Interviewer: The target is flagellin, possibly just one domain of it, and the binder is a 77-residue minibinder.

Target sequence: MSGNEQIVNAYFEPADNIPIELDQNKTQDKIKFGVEARICAVSVSHGNNDYVIVSLKKPEDTRPFWKAKFESGLNGQIFIQPIPKNGLTELEVSIEPKEGTQIADSVIVNISYI

Starting binder sequence: SYDRRVMAALFYFVQGYSLELQRDFARLFKRFREGELSLEESLRELRKLFRKHGGSVKELEEEIKAAKKEVERELSQ

Folding the sequences together gives this model.
């Protein structure tokens, strides 16, 4: 942990995780799991001046199934009940800046899944 | 797979370092995931990244050993 607020650790055995880089020029990326999976944790590292919004969506849906704001630094969310409830085979990860701001630096999103 | 789990475990260790190192690791991970690099080639590149960014290669070596042992234990179950 990089000195940001310690989040509550969920007790689980990680199956796998994949770090991806997003920025102003690439605001979304798609992860193909190859099998049905569920997300058990997200961690986000960035150094932008303002928070960044990270969204998780099934590519076929119009709305994300989860979205949250991430302040600068290293922050994360653990899903004690992995999401989405019915699973997914592909995940779209997107970032948005705080309204009226820009994403001036990379946002590193790490997706942990089972 | 053993190789992917080792690389994935090392990213948790890398999260304790600068964003620049994390970005370089994510790019390295992409090359590894796409089959451009073997595990050992990826570890050599990671050592270079630690040297480039002023990280402790000694601590990295200890973490590589720990990650390999942990993944071996996980896969033997």
């Amino acid at each position: 942990m990089s000195g940001n607020e310690q989040i509550v650790n969920a007790y689980f055995e990680p199956a796998d995780n994949i770090p991806i880089e997003l920025d102003q020029n690439k605001t979304q990326d798609k992860i193909k799991f190859g099998v049905e999976a569920r997300i058990c944790a997200v961690s986000v590292s960035h150094g932008n001046n303002d928070y960044v919004i990270v969204s998780l969506k099934k590519p076929e849906d119009t709305r994300p199934f989860w979205k949250a704001k991430f302040e600068s630094g290293l922050n994360g969310q653990i899903f004690i009940q992995p999401i989405p409830k019915n699973g997914l085979t592909e995940l779209e990860v997107s970032i948005e800046p705080k309204e009226g701001t820009q994403i001036a630096d990379s946002v590193i999103v790490n997706i942990s899944y089972i | 797979s053993y190789d992917r789990r080792v690389m994935a475990a090392l990213f948790y260790f890398v999260q304790g370092y600068s964003l620049e190192l994390q970005r370089d690791f994510a790019r390295l991970f992409k090359r590894f995931r796409e089959g451009e690099l073997s595990l050992e080639e990826s570890l050599r590149e990671l050592r270079k990244l630690f040297r480039k960014h002023g990280g402790s290669v000694k601590e990295l070596e200890e973490e590589i050993k720990a990650a390999k042992k942990e993944v071996e234990r996980e896969l033997s179950q």

Designer: Both the structures and the binding effects we discuss are computed predictions; none of them has been measured.

Interviewer: Begin with A8S, made on the starting binder. Would A8S likely compromise the hold of the binder on the target?

Designer: Unlikely; the hold would probably tighten, and by a large margin. Position 8 is in the binder's first helix, where A8 only touches the target's N17. In the model, S8 reaches both D16 and N17 on the target. Its side chain hydrogen-bonds to the backbone of N17, and its own backbone also hydrogen-bonds to N17. Elsewhere, the binder's R5 gains a salt bridge with the target's D16, and E74 is no longer close to the like-charged E13 of the target. F11 gives up its contact with I108. A small polar side chain probably suits this polar spot better than alanine's methyl group. A8S is carried forward as the current lead.

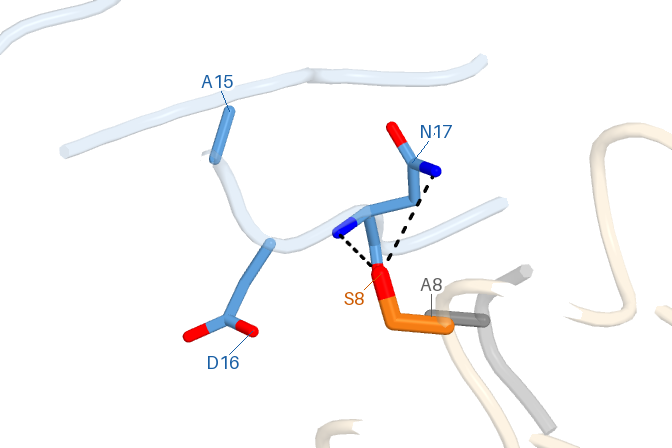
Close-up of A8S with the target's A15, D16 and N17; the old side chain is gray, the new one orange and the target's residues blue. These views use one predicted model apiece and draw its polar contacts as dashes; the discussion ignores those that don't recur across predictions.

Interviewer: Next is R23K, in the second helix. After R23K, how well does this binder bind?

Designer: Probably about as well as before. In the current lead, R23 lies against the target's E21, S106 and I108. K23 keeps S106 and I108, loses E21, and forms a salt bridge with D105 in a target loop. Both side chains are long and positively charged, which may be why one acidic partner can stand in for another. The current lead keeps its arginine.

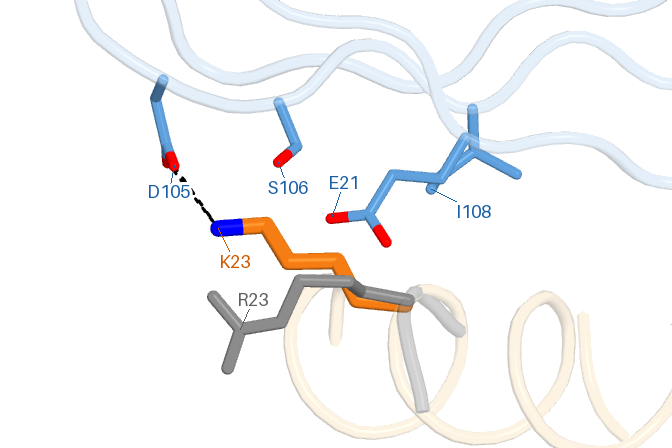
Close-up of R23K with the target's E21, D105, S106 and I108.

Interviewer: The same position again, now with R23M. Does the R23M variant weaken or strengthen the association of the binder with the target?

Designer: Weakens it, by a large predicted margin. The same arginine contacts are at stake: E21, S106 and I108 on the target. With M23, the prediction no longer settles on a binding arrangement it can trust, so there are no new contacts to compare. Methionine is long but uncharged, so it can't pair with the target's acidic residues. That may contribute, though it's only an inference. The current lead is unchanged.

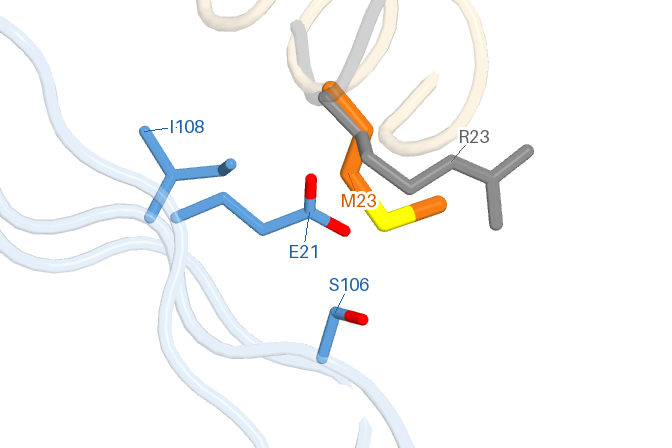
Close-up of R23M with the target's E21, S106 and I108.

Interviewer: Further along the second helix is F29. Would F29R likely compromise the hold of the binder on the target?

Designer: Yes, likely compromising it, and badly. F29 rests on the target's I18 and P19, two nonpolar strand residues. With R29, the model gives no dependable placement on the target. The likely reason is that a charged side chain is a poor replacement for a greasy aromatic ring against nonpolar neighbors. F29 stays in the current lead.

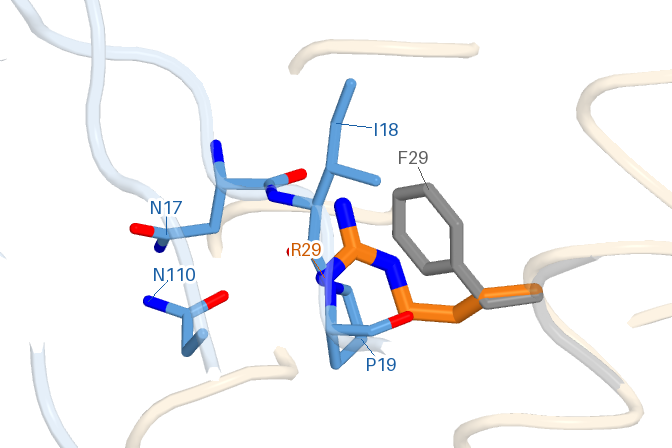
Close-up of F29R, laid onto the earlier design's pose, with the target's N17, I18, P19 and N110.

Interviewer: Now a pair, A26S + F29M. After A26S + F29M, how well does this binder bind?

Designer: Probably much less well than before. In the current lead, A26 sits on the target's P19 and I20, while F29 covers I18 and P19. Once both change, the predicted binding arrangement can't be relied on. Serine adds polarity at a nonpolar contact, and methionine removes an aromatic ring, so either could plausibly hurt. Because they come together, this design can't say which matters more. Neither is kept.

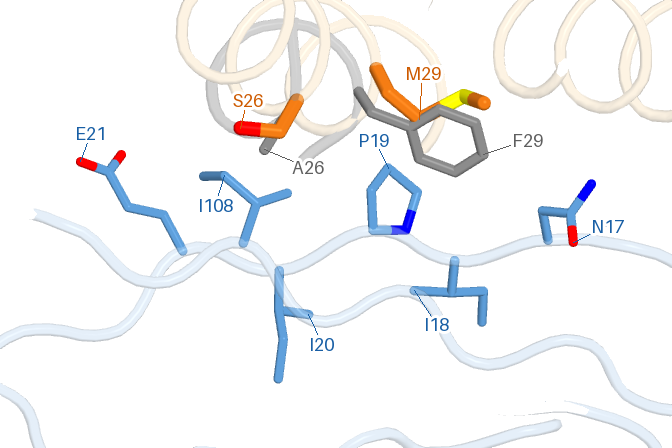
Close-up of A26S + F29M with the target's N17, I18, P19, I20, E21 and I108.

Interviewer: F29N changes position 29 alone. Does the F29N variant weaken or strengthen the association of the binder with the target?

Designer: Weakens it, plainly, according to the prediction. F29 touches both I18 and P19 of the target, whereas N29 keeps only P19. The binder's R23 also loses its contact with S106. Asparagine is smaller and polar, so it probably covers this nonpolar patch less well. The current lead still carries F29.

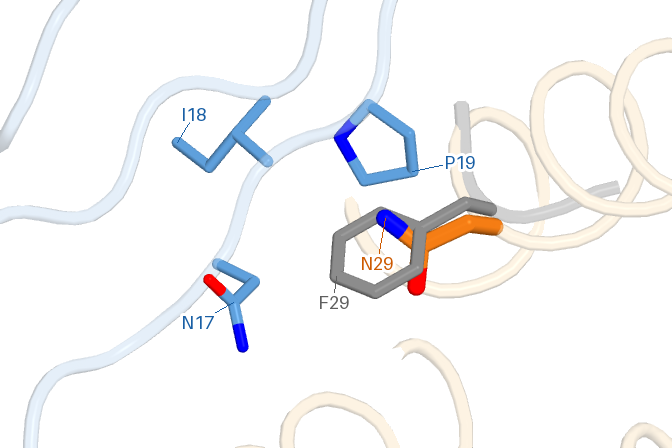
Close-up of F29N with the target's N17, I18 and P19.

Interviewer: Back in the first helix, the mutation is A9K. Would A9K likely compromise the hold of the binder on the target?

Designer: Unlikely; the hold would probably tighten, by a plain margin. Yet A9 has no steady contact with the target, and neither does K9. The mutation adds a positive charge, but no contact shows that charge at work, so the interface doesn't explain the gain. A9K joins A8S in the current lead.

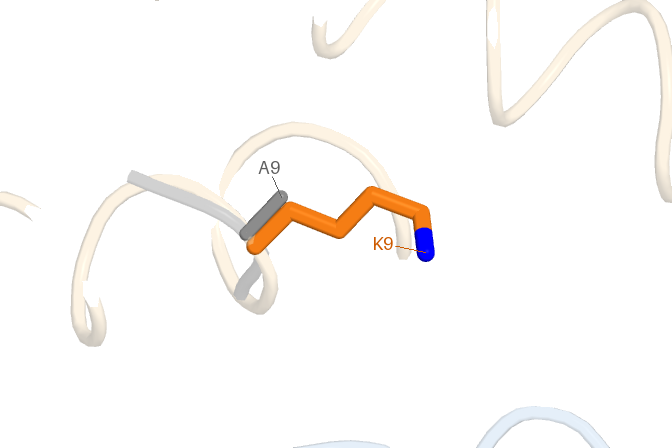
Close-up of A9K, with no target residue close enough to be drawn.

Interviewer: On that lead, position 26 changes by itself: A26D. After A26D, how well does this binder bind?

Designer: Probably far less well than before. A26 is a small nonpolar residue against the target's P19 and I20. With D26, the model can't place the binder with confidence. A negative charge is likely unwelcome beside those nonpolar residues. The current lead keeps A26.

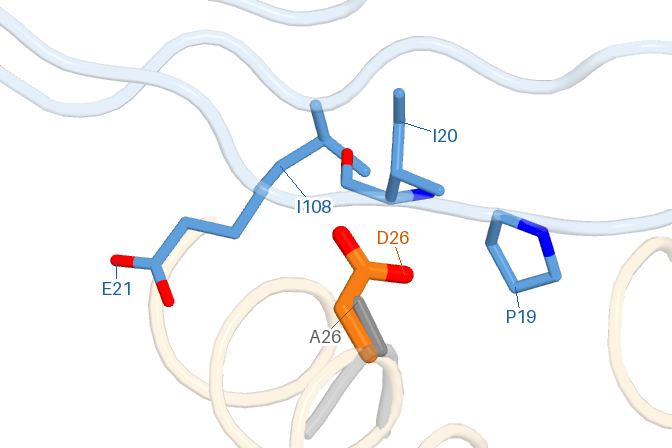
Close-up of A26D, laid onto the earlier design's pose, with the target's P19, I20, E21 and I108.

Interviewer: R23A cuts the arginine down to a methyl group. Does the R23A variant weaken or strengthen the association of the binder with the target?

Designer: It does neither, as far as the prediction can tell. In this lead, R23 touches E21, S106 and I108 of the target and has a salt bridge with D105. A23 keeps only a contact with E21. Losing so much with so little predicted effect suggests that those arginine contacts aren't essential. It also means that lost charge alone can't account for the poor showing of R23M, which the contacts leave unexplained. R23 stays in the current lead.

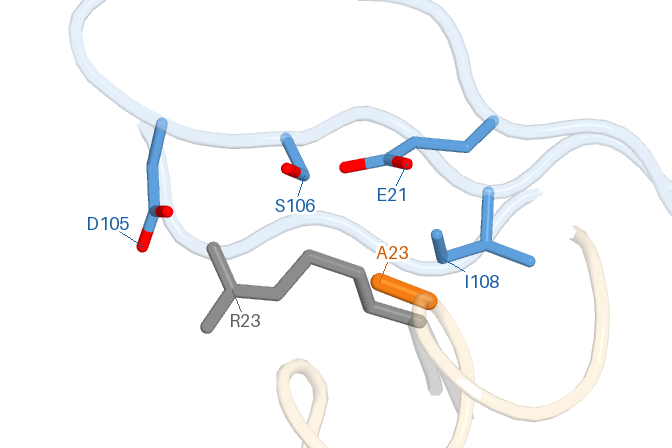
Close-up of R23A with the target's E21, D105, S106 and I108.

Interviewer: Two first-helix residues change together in Y12M + Q15K. Would Y12M + Q15K likely compromise the hold of the binder on the target?

Designer: Yes, likely compromising it, to a plain degree. M12 still touches the target's E5 and N17, as Y12 does. K15 keeps Q15's hydrogen bond to S43 and its contact with L74. Elsewhere, the backbone of the binder's S8 loses its hydrogen bond to N17, while R4 gains one to Y113. The lost S8 bond may contribute, but the two mutations can't be separated here. The current lead is unchanged.

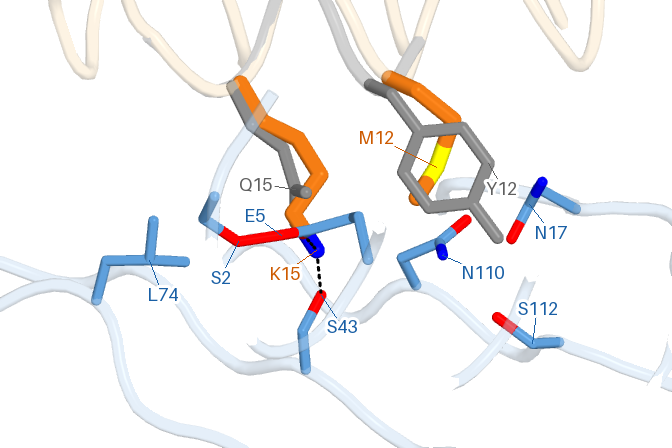
Close-up of Y12M + Q15K with the target's S2, E5, N17, S43, L74, N110 and S112.

Interviewer: Another pair spans both helices: Q15L + R27E. After Q15L + R27E, how well does this binder bind?

Designer: Probably much less well than before. Q15 hydrogen-bonds to the target's S43 and touches L74; R27 forms a salt bridge with E21. The altered binder has no predicted arrangement worth trusting. Leucine can't make a side-chain hydrogen bond, and glutamate would put a negative charge where R27 meets a negative partner. Either could do harm, and the pair doesn't tell us which does. Both original residues stay.

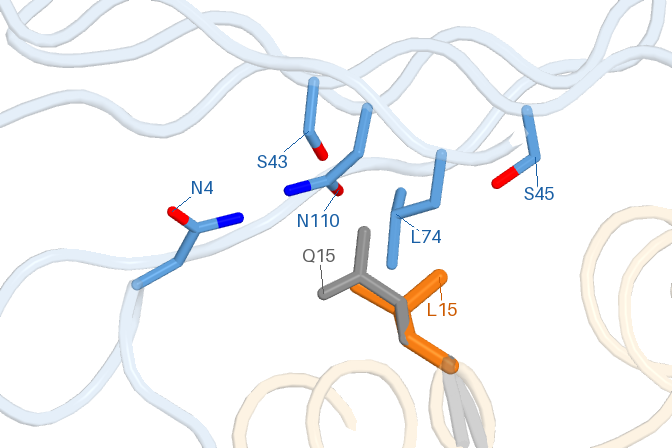
Close-up of Q15L with the target's N4, S43, S45, L74 and N110.

Interviewer: Then F11I + E70R, in the first and fourth helices. Does the F11I + E70R variant weaken or strengthen the association of the binder with the target?

Designer: Strengthens it, by a plain predicted margin. F11 touches the target's P19 and N110; I11 keeps both and adds N17. S8 no longer packs against N17. At position 70, neither glutamate nor arginine has a steady target contact. Isoleucine is smaller but still nonpolar, so it may fit this part of the surface well. Still, the gain belongs to the pair, and neither mutation can claim it alone. Both are carried forward with A8S and A9K.

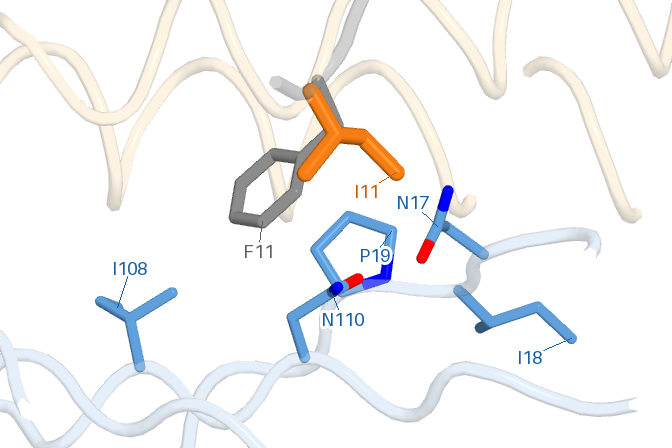
Close-up of F11I with the target's N17, I18, P19, I108 and N110.

Interviewer: R23K returns on this newer lead. Would R23K likely compromise the hold of the binder on the target?

Designer: Unlikely; the hold probably stays the same. As before, R23's contacts with E21, S106 and I108 give way to K23's contacts with S106 and I108 and a salt bridge with D105. The binder's R70 also gains a salt bridge with the target's E5, without a clear predicted benefit. Keeping the positive charge probably makes this a mild exchange. The current lead retains R23.

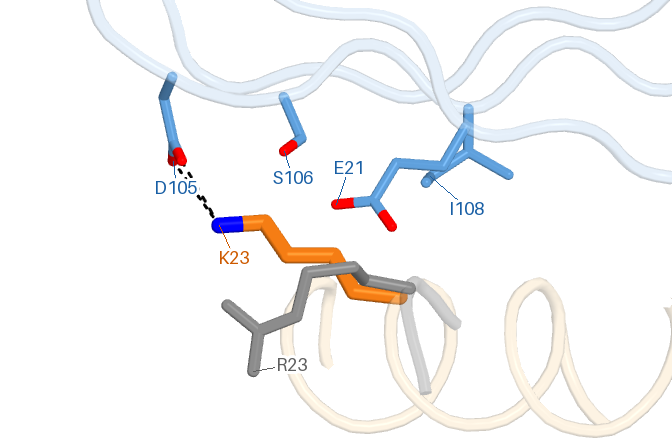
Close-up of R23K with the target's E21, D105, S106 and I108.

Interviewer: Y12M + Q15K also gets a second look on this lead. After Y12M + Q15K, how well does this binder bind?

Designer: Probably far less well than before. Y12 now both touches the target's N17 and hydrogen-bonds to it. M12 loses N17 altogether and touches N9 instead. K15 again keeps the hydrogen bond to S43 and the contact with L74. I11 gains I18, and R70 gains a salt bridge with E13, but neither rescues the prediction. Methionine can't replace tyrosine's side-chain hydrogen bond, a likely part of the loss, although the mutations remain paired. The current lead keeps Y12 and Q15.

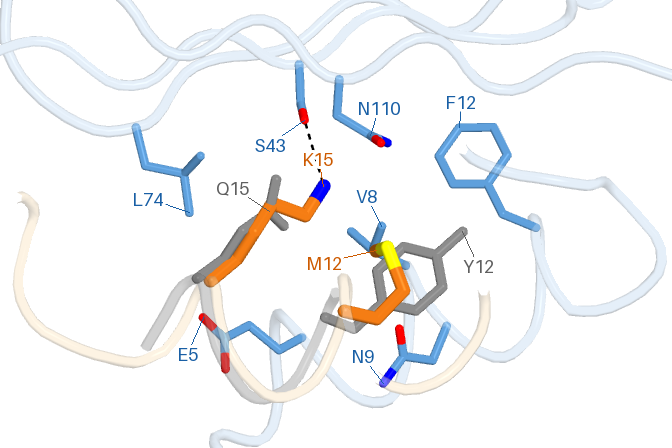
Close-up of Y12M + Q15K with the target's E5, V8, N9, F12, S43, L74 and N110.

Interviewer: Now Y12R + A26F. Does the Y12R + A26F variant weaken or strengthen the association of the binder with the target?

Designer: Weakens it, by a large predicted margin. Y12 is bonded to the target's N17, and A26 sits on P19 and I20. After the change, the model offers no binding arrangement it can stand behind. Phenylalanine is nonpolar but much bulkier than alanine, so crowding at position 26 is possible; swapping tyrosine for a charged arginine may hurt too. The pair leaves that open, and neither is kept.

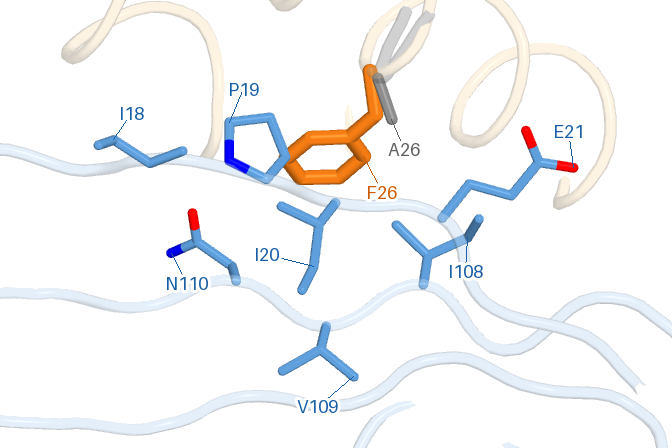
Close-up of A26F, laid onto the earlier design's pose, with the target's I18, P19, I20, E21, I108, V109 and N110.

Interviewer: And E41Q, in the third helix? Would E41Q likely compromise the hold of the binder on the target?

Designer: Unlikely; the hold probably stays the same. Neither E41 nor Q41 has a steady contact with the target. The mutation removes a negative charge away from the interface, which fits the lack of a clear predicted effect. E41 stays.

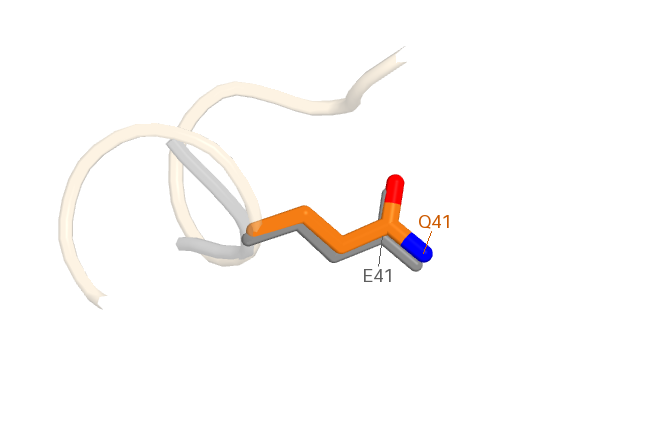
Close-up of E41Q, with no target residue close enough to be drawn.

Interviewer: Which design stands as the overall best?

Designer: The one carrying A8S + A9K + F11I + E70R, predicted to bind far better than the starting binder.

Final binder sequence: SYDRRVMSKLIYFVQGYSLELQRDFARLFKRFREGELSLEESLRELRKLFRKHGGSVKELEEEIKAAKKRVERELSQ

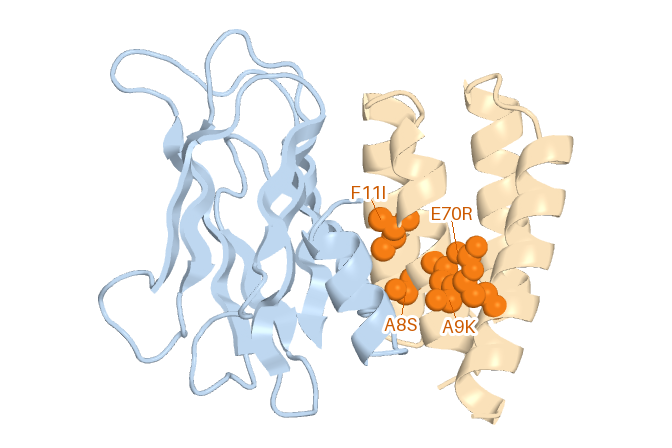
The whole final complex, with the target pale blue, the binder pale orange and the side chains that differ from the start shown as orange spheres.

Interviewer: So what does this target want from a binder?

Designer: The predictions favor two neighboring helices that match a mixed surface. On the first helix, they favor a small polar residue at position 8, where serine bonds with N17. Position 11 suits a nonpolar side chain against P19 and N110; isoleucine looks good, though it was tested only alongside E70R. Tyrosine at 12 and glutamine at 15 are worth keeping, since every pair that changed either one did worse, but their separate shares are unknown.

On the second helix, the nonpolar stretch I18 to I20 is the heart of the matter. Position 29 favors phenylalanine: arginine and asparagine each fare worse alone, and methionine fails in a pair. Position 26 favors alanine: aspartate alone is predicted to be very harmful, while serine and phenylalanine fail only in company. Position 23 tolerates arginine, lysine or alanine, but not methionine, for reasons the contacts don't show.

Positive charges also have natural partners here: R4 pairs with D16, and R27 with E21. Reversing the charge at 27 looks risky, although it was tried only together with Q15L. The main things to avoid are charge or added polarity against the nonpolar stretch. Finally, A9K is a reminder that a predicted gain can come from a residue with no steady target contact, so the visible interface isn't the whole explanation.